Antibody Fv variants against a bacterial protein-tyrosine-phosphatase

The target, a bacterial protein-tyrosine-phosphatase: MKRKLLFVCLGNICRSPMAEFVMKDLAEKAGRAEDFEIESRGTSDWEHGNPIHKGTQGIFKQYEIPYSQSKASLQIRPEDFGYFDEIYALDSSNYQDLQAMSPASESHKIKMLVETGVPDPWYTGDFEETYRLVKSSCQKILDEM

The starting Fv, with heavy (HC) and light (LC) chains each numbered sequentially: VH: QVQLQESGPGLVKPSETLSLTCTVSGFSVTSHEWHWVRQAPGKGLEWLGVIIYNGETIYNTPFTSRLTISVDTSKNQFSLKLSSVTAADTAVYYCARSGRGYFDHWGQGTLVTVSS VL: EIVLTQSPDFQSVTPKEKVTITCRASQSVWDFLHWYQQKPDQSPKLLIKHASTLESGIPSRFSGSGSGTDFTLTINSLEAEDAATYYCQQYIYGRATFGQGTKLEIK

A model of the two together, with the target as the first chain:
């Protein structure tokens, strides 16, 4: 039975696509790709339809992480809360937004990816930091039974 | 739809604090990002600062010691205070909304004159 | 600080002509470069977002192109109502800047 994982940030162009494809790559390299279904969303529609941020693409190229060039920003939909087993917020603001949007029966699925949050490289410019935090947390998810 | 309206005194004395409020209607001030932009007579647009989605403020470097941007969620407003004003601060002041990088809604602008 | 330099500062143009305005950034802004139109005594109005995406309600004679540091706004058949000042703007890393503006007048 696949674990269905959803990563969610504000715009779905920097942090959550990084988490999505880093997690897919870690699972593939561990021979566990079939154990997971992995997607990402934004809490907002601000970047709807826009591609992954070039800074995040740069990380994928630098660390040789495969990614879908057709991946486009998509706001989380009501049906996503029921479909995914685990929903990872990238920061406390994302967490609060997801809790407000979620049906009460599904709110227990929403967790922080990193306890202190992942700083938004849109503002910091530090995509390397984002990668380190995201990779570390995704590795823990993969290692959990 | 989303509307922004600046309000505040049109005349401020030198050395005093310029104080403006932007009232947001049709949208929650707790979402998106909220900016102040000004335009001196006959001049270009000058970005002053922003309050971002997580409540942090970022100010244009020349203004960091004089500028305060804050939000009042109960009134659905955000505000500007610029201390120690001089005649150089005479401008039309705009409030504006952004999501990720572009200003999609602007207030009408309000002229503030700094004069004795 | 990211400086945006527009060219030209001023242009007098004939209706129906093609107009090109450039914006050069002092460092890469990726595709997060936006264009605004401002008429006298009015607020700026968004025309183009993300270098090339036309804002809803804006006539198709307006278009944008470029990425990184070099960007262009094009008006493909100037109309009298297009007389205005045009600004490019970026907002990455939490700090916005505007170009100095390009004023278009109709001959």
């Amino acid at each position: 039975m696949k674990r269905k994982l959803l990563f969610v940030c504000l715009g779905n162009i920097c942090r959550s696509p990084m988490a999505e494809f880093v997690m897919k790559d870690l699972a593939e390299k561990a021979g566990r790709a079939e154990d997971f279904e992995i997607e990402s969303r934004g809490t907002s529609d601000w970047e709807h339809g826009n591609p992954i941020h070039k800074g995040t693409q740069g990380i994928f190229k630098q660390y040789e992480i495969p990614y879908s060039q057709s991946k486009a920003s998509l706001q989380i939909r009501p049906e996503d809360f029921g479909y995914f087993d685990e929903i990872y917020a990238l920061d406390s603001s994302n967490y609060q937004d997801l809790q407000a949007m979620s049906p009460a029966s599904e709110s227990h699925k929403i967790k922080m990816l990193v306890e202190t949050g992942v700083p938004d490289p849109w503002y910091t410019g530090d995509f390397e930091e984002t990668y380190r935090l995201v990779k570390s947390s995704c590795q823990k998810i993969l290692d959990e039974m | 739809q989303v509307q922004l309206q600046e309000s505040g005194p049109g005349l401020v004395k030198p050395s005093e604090t310029l104080s403006l409020t932007c009232t947001v209607s049709g949208f929650s001030v707790t979402s998106h990002e909220w900016h102040w932009v000004r335009q001196a007579p006959g001049k270009g647009l000058e970005w002053l600062g922003v309050i971002i989605y997580n409540g942090e403020t970022i100010y244009n470097t020349p203004f960091t010691s004089r500028l305060t941007i804050s939000v009042d969620t109960s009134k659905n407003q955000f505000s500007l205070k610029l201390s120690s004003v001089t005649a150089a601060d005479t401008a039309v002041y705009y409030c504006a909304r952004s999501g990720r990088g572009y200003f999609d809604h602007w207030g009408q602008g309000t002229l503030v004159t700094v004069s004795s | 600080e990211i400086v945006l330099t527009q060219s030209p500062d001023f242009q007098s143009v004939t209706p129906k002509e093609k107009v090109t305005i450039t914006c050069r950034a002092s460092q890469s802004v990726w595709d997060f470069l936006h264009w605004y139109q401002q008429k006298p005594d009015q607020s700026p109005k968004l025309l183009i977002k993300h270098a090339s995406t036309l804002e809803s309600g804006i006539p198709s004679r307006f278009s944008g192109s470029g990425s990184g540091t070099d960007f262009t706004l094009t008006i493909n058949s100037l109309e009298a109502e297009d007389a205005a000042t045009y600004y490019c703007q970026q907002y990455i890393y939490g700090r916005a800047t505007f170009g100095q503006g390009t004023k278009l007048e109709i001959k």

All structures and binding effects described here came from computation, not from measurement.

1. The binder was modified through S to F at HC position 31 and Y to N at LC position 93, and its predicted affinity fell. In the starting design, which remained the template, HC S31 only grazed target W46, while LC Y93 lay against target G125 and made a backbone-to-backbone hydrogen bond with target W122. Asparagine could keep that bond but offers less packing surface. The variant had no reliable pose, so neither mutation could be singled out.

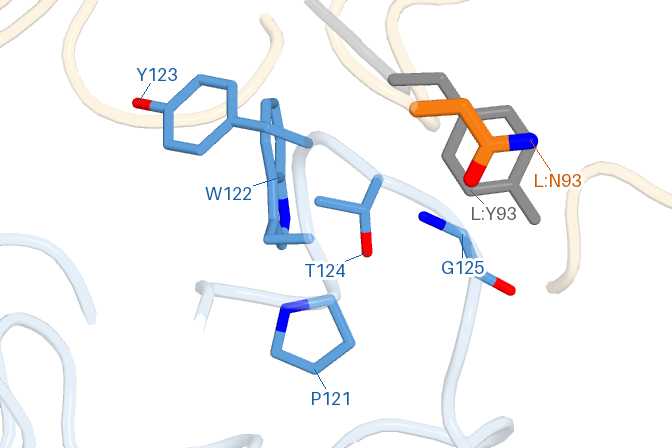
Y to N at LC position 93, with the old side chain gray, the new one orange and target residues including W122 and G125 blue. Each close-up shows one of several predicted models, with close polar atoms joined by dashes; the description keeps to bonds found in a majority of the models.

2. Were the template to take on G to V at HC position 99 and G to L at LC position 94, the predicted result would be a large loss of binding. The HC glycine had brushed target W46, and the LC glycine target W122 and Y123. Larger residues may have crowded these rings or strained the loops, but no dependable pose emerged to show it. Neither mutation was kept.

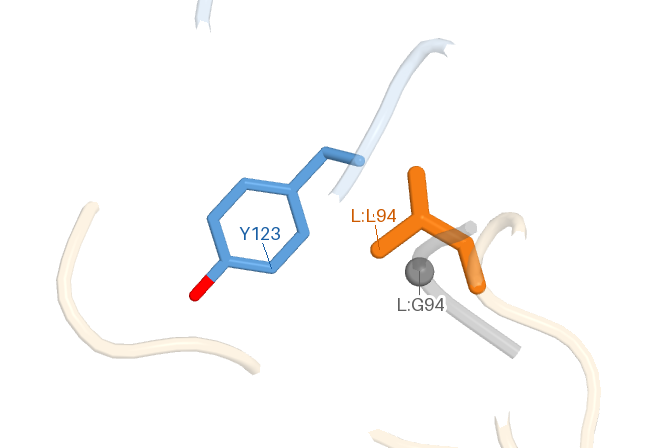
G to L at LC position 94, beside target Y123.

3. With I to F at HC position 52 and R to F at HC position 100, modelled binding strength seemed far lower than for the template, which stayed. HC I52 had rested on target Y123, while HC R100 had packed against target L10, E47 and W122 and formed a salt bridge with target D120. Phenylalanine reproduces neither isoleucine's shape nor arginine's charge. Either difference could have mattered, and the variant could not be placed with confidence.

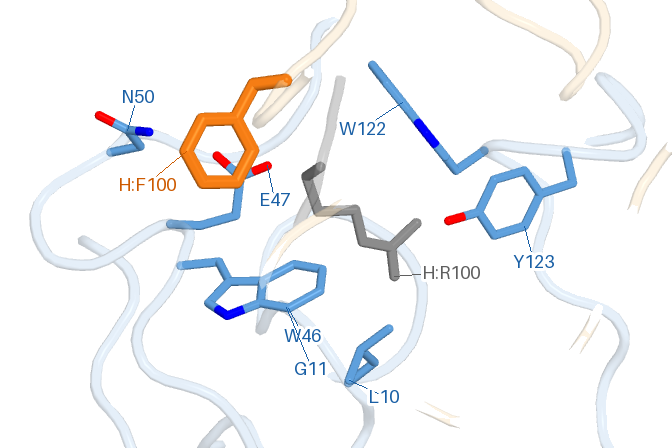
R to F at HC position 100, among target L10, W46, E47 and W122.

4. Here is what H to G at HC position 32 and G to R at HC position 101 did: they raised predicted affinity. HC position 32 gave up its hydrogen bond and packing with target W46, and HC R100 came off target E47. However, where glycine had scarcely reached target W122, HC R101 packed against it, formed a salt bridge with target E47 and hydrogen-bonded to target Y123. A long cationic side chain plausibly suited this acidic, aromatic patch enough to outweigh the losses. This design became the template.

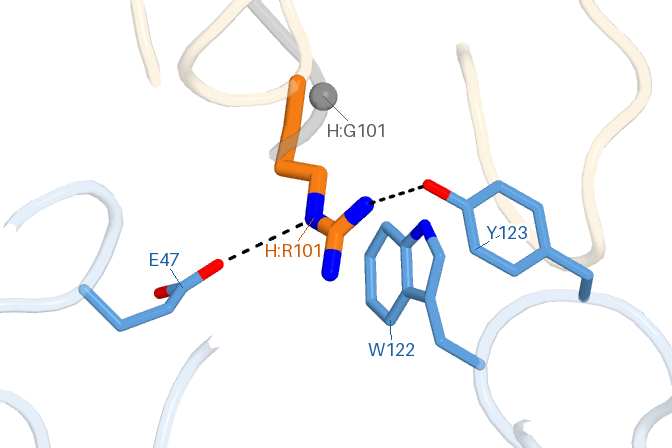
G to R at HC position 101, with target E47, W122 and Y123.

5. In the design with I to T at HC position 52 and Y to L at HC position 53, predicted recognition of the target was far poorer. In the template, which was retained, both residues lay against target Y123. HC Y53 also packed with target L10 and S93 and hydrogen-bonded to target R15, D91 and D120. Leucine has no hydroxyl for that polar network and threonine is less hydrophobic than isoleucine, both possible costs, though the new pose was uncertain.

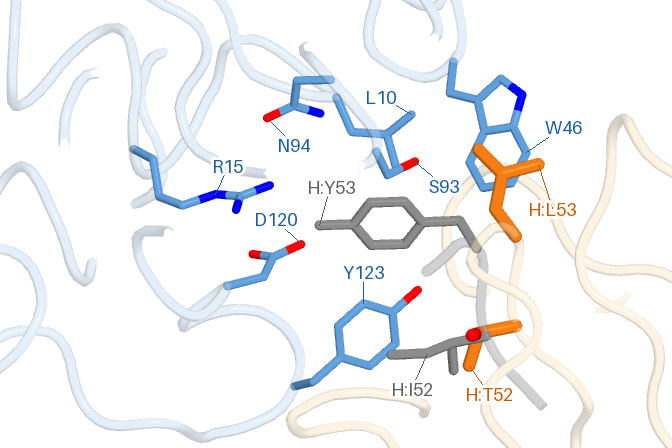
Y to L at HC position 53 and I to T at HC position 52, near target L10, R15, D120 and Y123.

6. Through Y to T at HC position 53, N to Y at HC position 54 and W to E at LC position 30, computed affinity fell sharply. Threonine was probably too short to reach the tyrosine's partners, and HC N54 had only skimmed target S93. LC W30 had leaned on target K54, and although glutamate could in principle pair with that lysine, no credible pose supported this. The template stood.

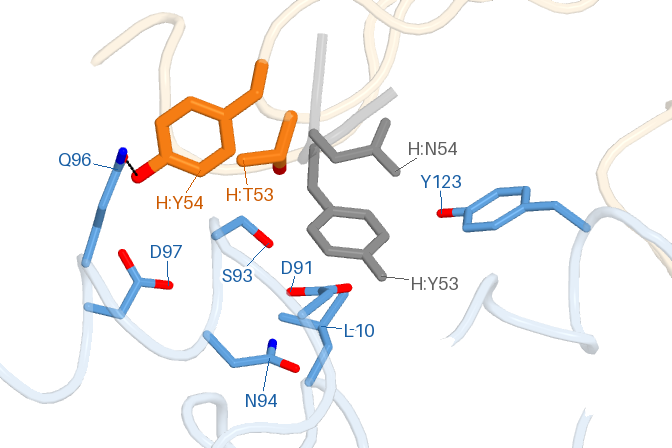
Y to T at HC position 53 and N to Y at HC position 54, near target D91, S93 and Y123.

7. Were the template given Y to V at HC position 53, F to N at LC position 32 and Y to D at LC position 93, a large loss of binding would be expected. These mutations removed the ring and hydroxyl of HC Y53, the ring of LC F32 from target W122, and the LC tyrosine beside target G125. Lost aromatic packing was a reasonable explanation, but the complex could not be modelled reliably. None was carried forward.

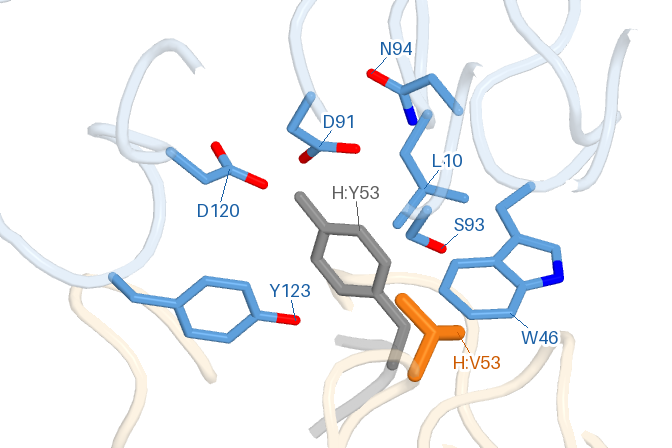
Y to V at HC position 53, near target L10, D91, D120 and Y123.

8. With S to K at HC position 31 and R to Y at HC position 101, predicted binding strength seemed lower than for the template. HC K31, like serine, hardly met target W46. HC Y101 still packed against target W122, but replaced the salt bridge to target E47 with a hydrogen bond and packing. LC Y91 also took over from LC F32 against target W122. The missing charge pair was the likelier cost, though not isolated, and the template was unchanged.

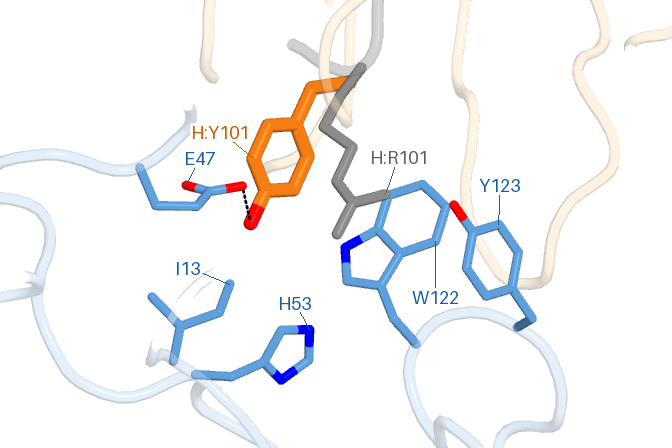
R to Y at HC position 101, beside target E47, W122 and Y123.

9. Here is what R to I at HC position 100, R to Y at HC position 101 and F to V at LC position 32 did: they greatly lowered predicted affinity. In the template, HC R100 lay on target W46 and paired with target D45, while HC R101 paired with target E47. Removing both charges beside these acids, and shrinking an LC contact with target W122, may together explain why no convincing pose was found. The design was dropped.

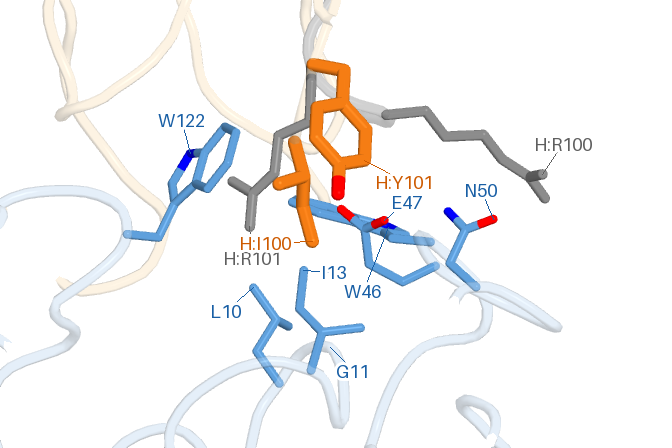
R to Y at HC position 101 and R to I at HC position 100, laid onto the template's pose near target W46, E47 and W122.

10. In the design with G to L at HC position 32, Y to N at HC position 53 and G to V at LC position 94, computed recognition was much poorer. Asparagine can hydrogen-bond, but probably lacked the reach and flat surface of HC Y53. Both glycines had made only glancing contact with the target's aromatic residues. With the pose unresolved, the effect of enlarging them remained unclear, and the template stayed.

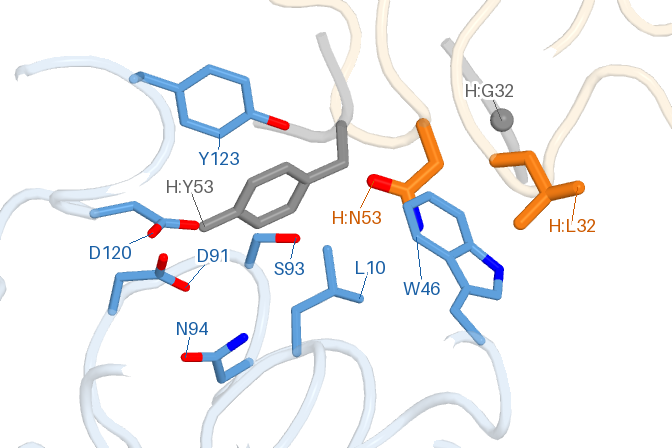
Y to N at HC position 53 and G to L at HC position 32, near target W46, D91 and Y123.

11. The template was modified through R to Y at HC position 101 and W to Y at LC position 30, and its modelled affinity fell. LC Y30 preserved the packing against target K54. HC Y101 again traded the salt bridge with target E47 for a hydrogen bond and packing, and HC R100 now sat close to the like charge of target R15. Less favorable electrostatics seemed a plausible cause, although the smaller LC ring may have contributed. Neither mutation was retained.

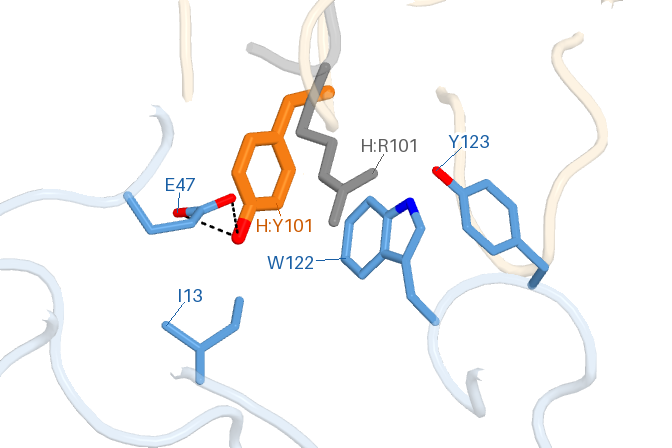
R to Y at HC position 101, with target I13, E47, W122 and Y123.

12. Were the binder to take on Y to R at LC position 91 and Y to V at LC position 93, the computed result would be a steep loss of binding. LC Y91 had lightly touched target W122 and Y123, and LC Y93 had held the backbone hydrogen bond to target W122. A new charge and a beta-branched residue might have distorted this loop, but there was no trustworthy pose to inspect. The template was kept.

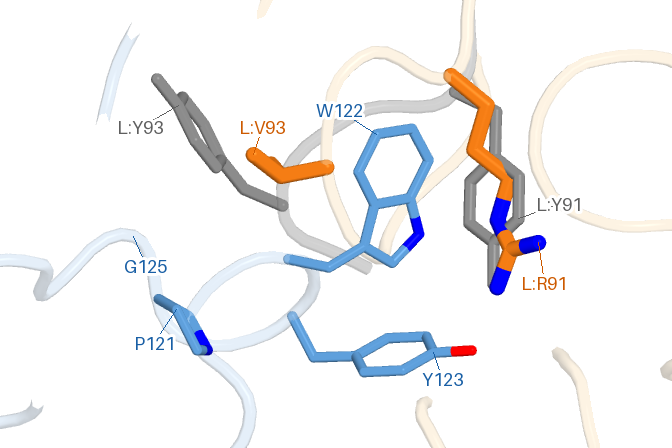
Y to V at LC position 93 and Y to R at LC position 91, beside target W122, Y123 and G125.

13. With S to R at HC position 98, R to G at HC position 101 and Y to K at LC position 91, predicted binding seemed far weaker than for the template, which remained. Glycine removed the side chain that had engaged target E47, W122 and Y123. The new positive charges, at positions with only marginal contact before, apparently did not compensate. This suggested that the placement of charge mattered, though the binding geometry was uncertain.

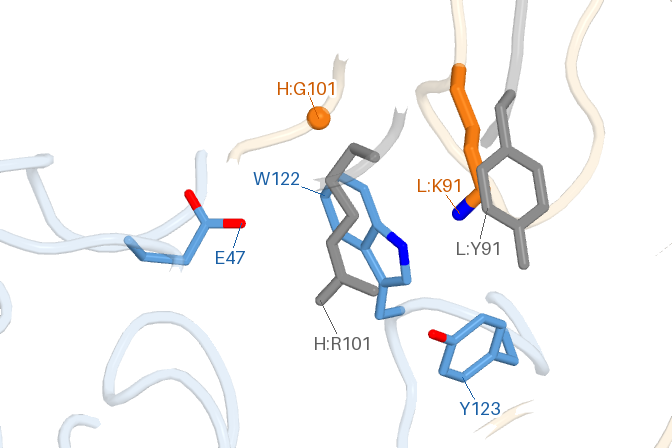
R to G at HC position 101 and Y to K at LC position 91, near target E47, W122 and Y123.

14. Here is what E to M at HC position 33, G to L at HC position 99 and R to Y at HC position 101 did: they cut predicted affinity severely. HC E33 had packed against target W46 and Y123 and hydrogen-bonded to the latter, while the HC G99 backbone had bonded to target W46. Losing the carboxylate along with the HC R101 salt bridge may have been costly, but no firm pose clarified the cause. All three were discarded.

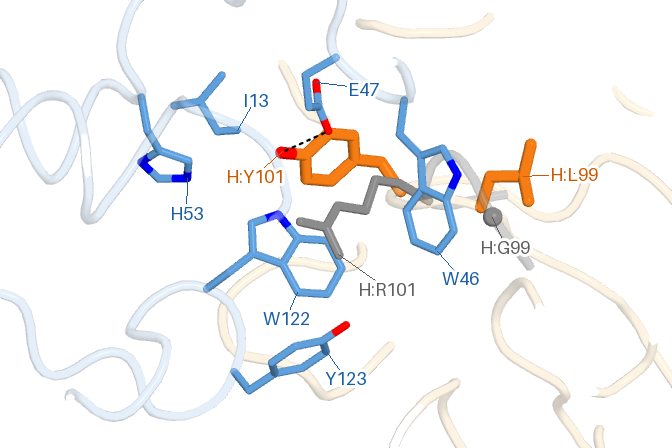
R to Y at HC position 101 and G to L at HC position 99, near target W46, E47 and W122.

15. In the design with Y to H at HC position 53, G to E at HC position 99 and G to A at LC position 94, modelled recognition was far poorer. Histidine, though aromatic and polar, may have fallen short of target R15, D91 and D120. Glutamate could have been repelled by target D45 and E47, and even alanine might have crowded the LC loop. No reliable pose distinguished these possibilities, and the template stood.

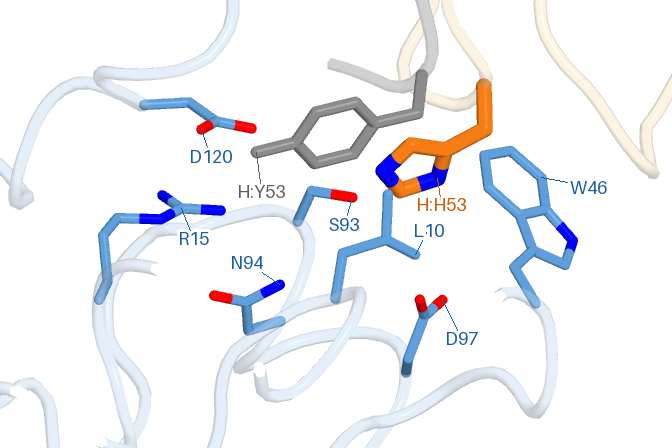
Y to H at HC position 53, near target L10, R15, S93 and D120.

16. Through S to R at HC position 31, E to D at HC position 33 and R to P at HC position 100, predicted affinity rose. HC R31 only brushed target T43, W46 and D97, and HC D33 kept glutamate's contacts with target W46 and Y123. HC P100 stayed against target W46 but lost the salt bridge to target D45, while LC Y91 replaced LC F32 against target W122. These contacts did not clearly explain the gain. The design became the template.

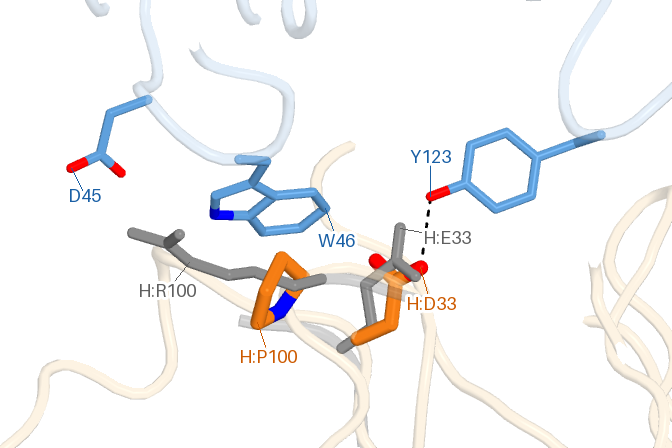
E to D at HC position 33 and R to P at HC position 100, with target D45, W46 and Y123.

17. Were this template to take on D to E at HC position 33, G to K at HC position 99 and P to R at HC position 100, the predicted result would be a large improvement in binding. HC E33 kept the same contacts, and HC K99 packed against target W46, which glycine had only grazed. HC R100 extended beyond proline's contact with target W46 to reach target W122 and Y123, forming salt bridges with target E47 and D120. HC R101 lost its packing with target W46 and its hydrogen bond to target Y123. Since earlier templates also had HC E33 and R100, the new surroundings, including HC K99, may have seated that arginine better. All three mutations were kept.

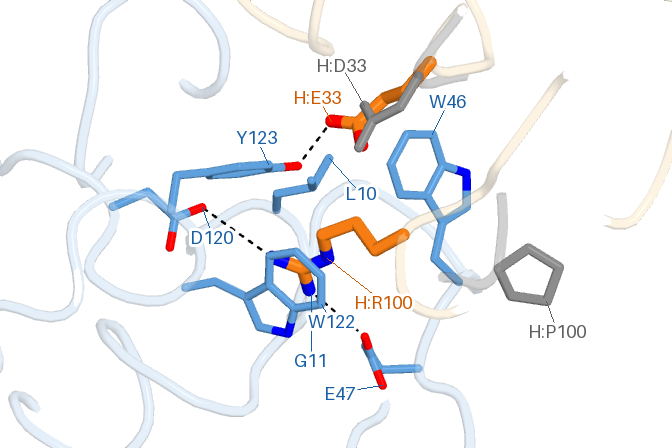
P to R at HC position 100 and D to E at HC position 33, with the old binder laid onto the new pose near target W46, E47, D120, W122 and Y123.

Design 17 ranked best overall, with a confidently modelled interface and far better predicted binding than the start. Its net mutations were all in the HC: S to R at position 31, H to G at position 32, G to K at position 99 and G to R at position 101.

Its sequence: VH: QVQLQESGPGLVKPSETLSLTCTVSGFSVTRGEWHWVRQAPGKGLEWLGVIIYNGETIYNTPFTSRLTISVDTSKNQFSLKLSSVTAADTAVYYCARSKRRYFDHWGQGTLVTVSS VL: EIVLTQSPDFQSVTPKEKVTITCRASQSVWDFLHWYQQKPDQSPKLLIKHASTLESGIPSRFSGSGSGTDFTLTINSLEAEDAATYYCQQYIYGRATFGQGTKLEIK

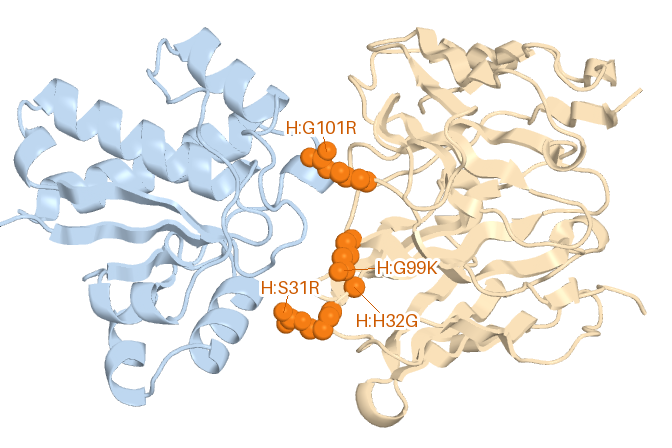
The whole final complex, with the target pale blue, the binder pale orange and side chains that differ from the start as orange spheres.

The predictions favored a binder that covered target W46, W122 and Y123 while pairing with the nearby acids. Long, positive side chains in the third HC loop did this best: K99 lay against target W46, R100 reached all three rings plus target E47 and D120, and R101 paired with target E47. They also favored an acidic residue at HC position 33 to hydrogen-bond with target Y123, hydrophobic HC I52 against that ring, and tyrosine at HC position 53 to reach target R15, D91 and D120. The best design's LC supplied aromatic packing, with W30 and F32 at target H53, Y91 at target W122, and Y93 at target G125 with its backbone bonded to target W122.

The predictions disfavored every design that replaced HC Y53, HC R101 or LC Y93, removed another of those LC rings, or enlarged LC G94. HC position 99 accepted lysine, whereas designs with valine, leucine or glutamate there ranked far lower. Because mutations always came in groups, these preferences described combinations more securely than any single residue.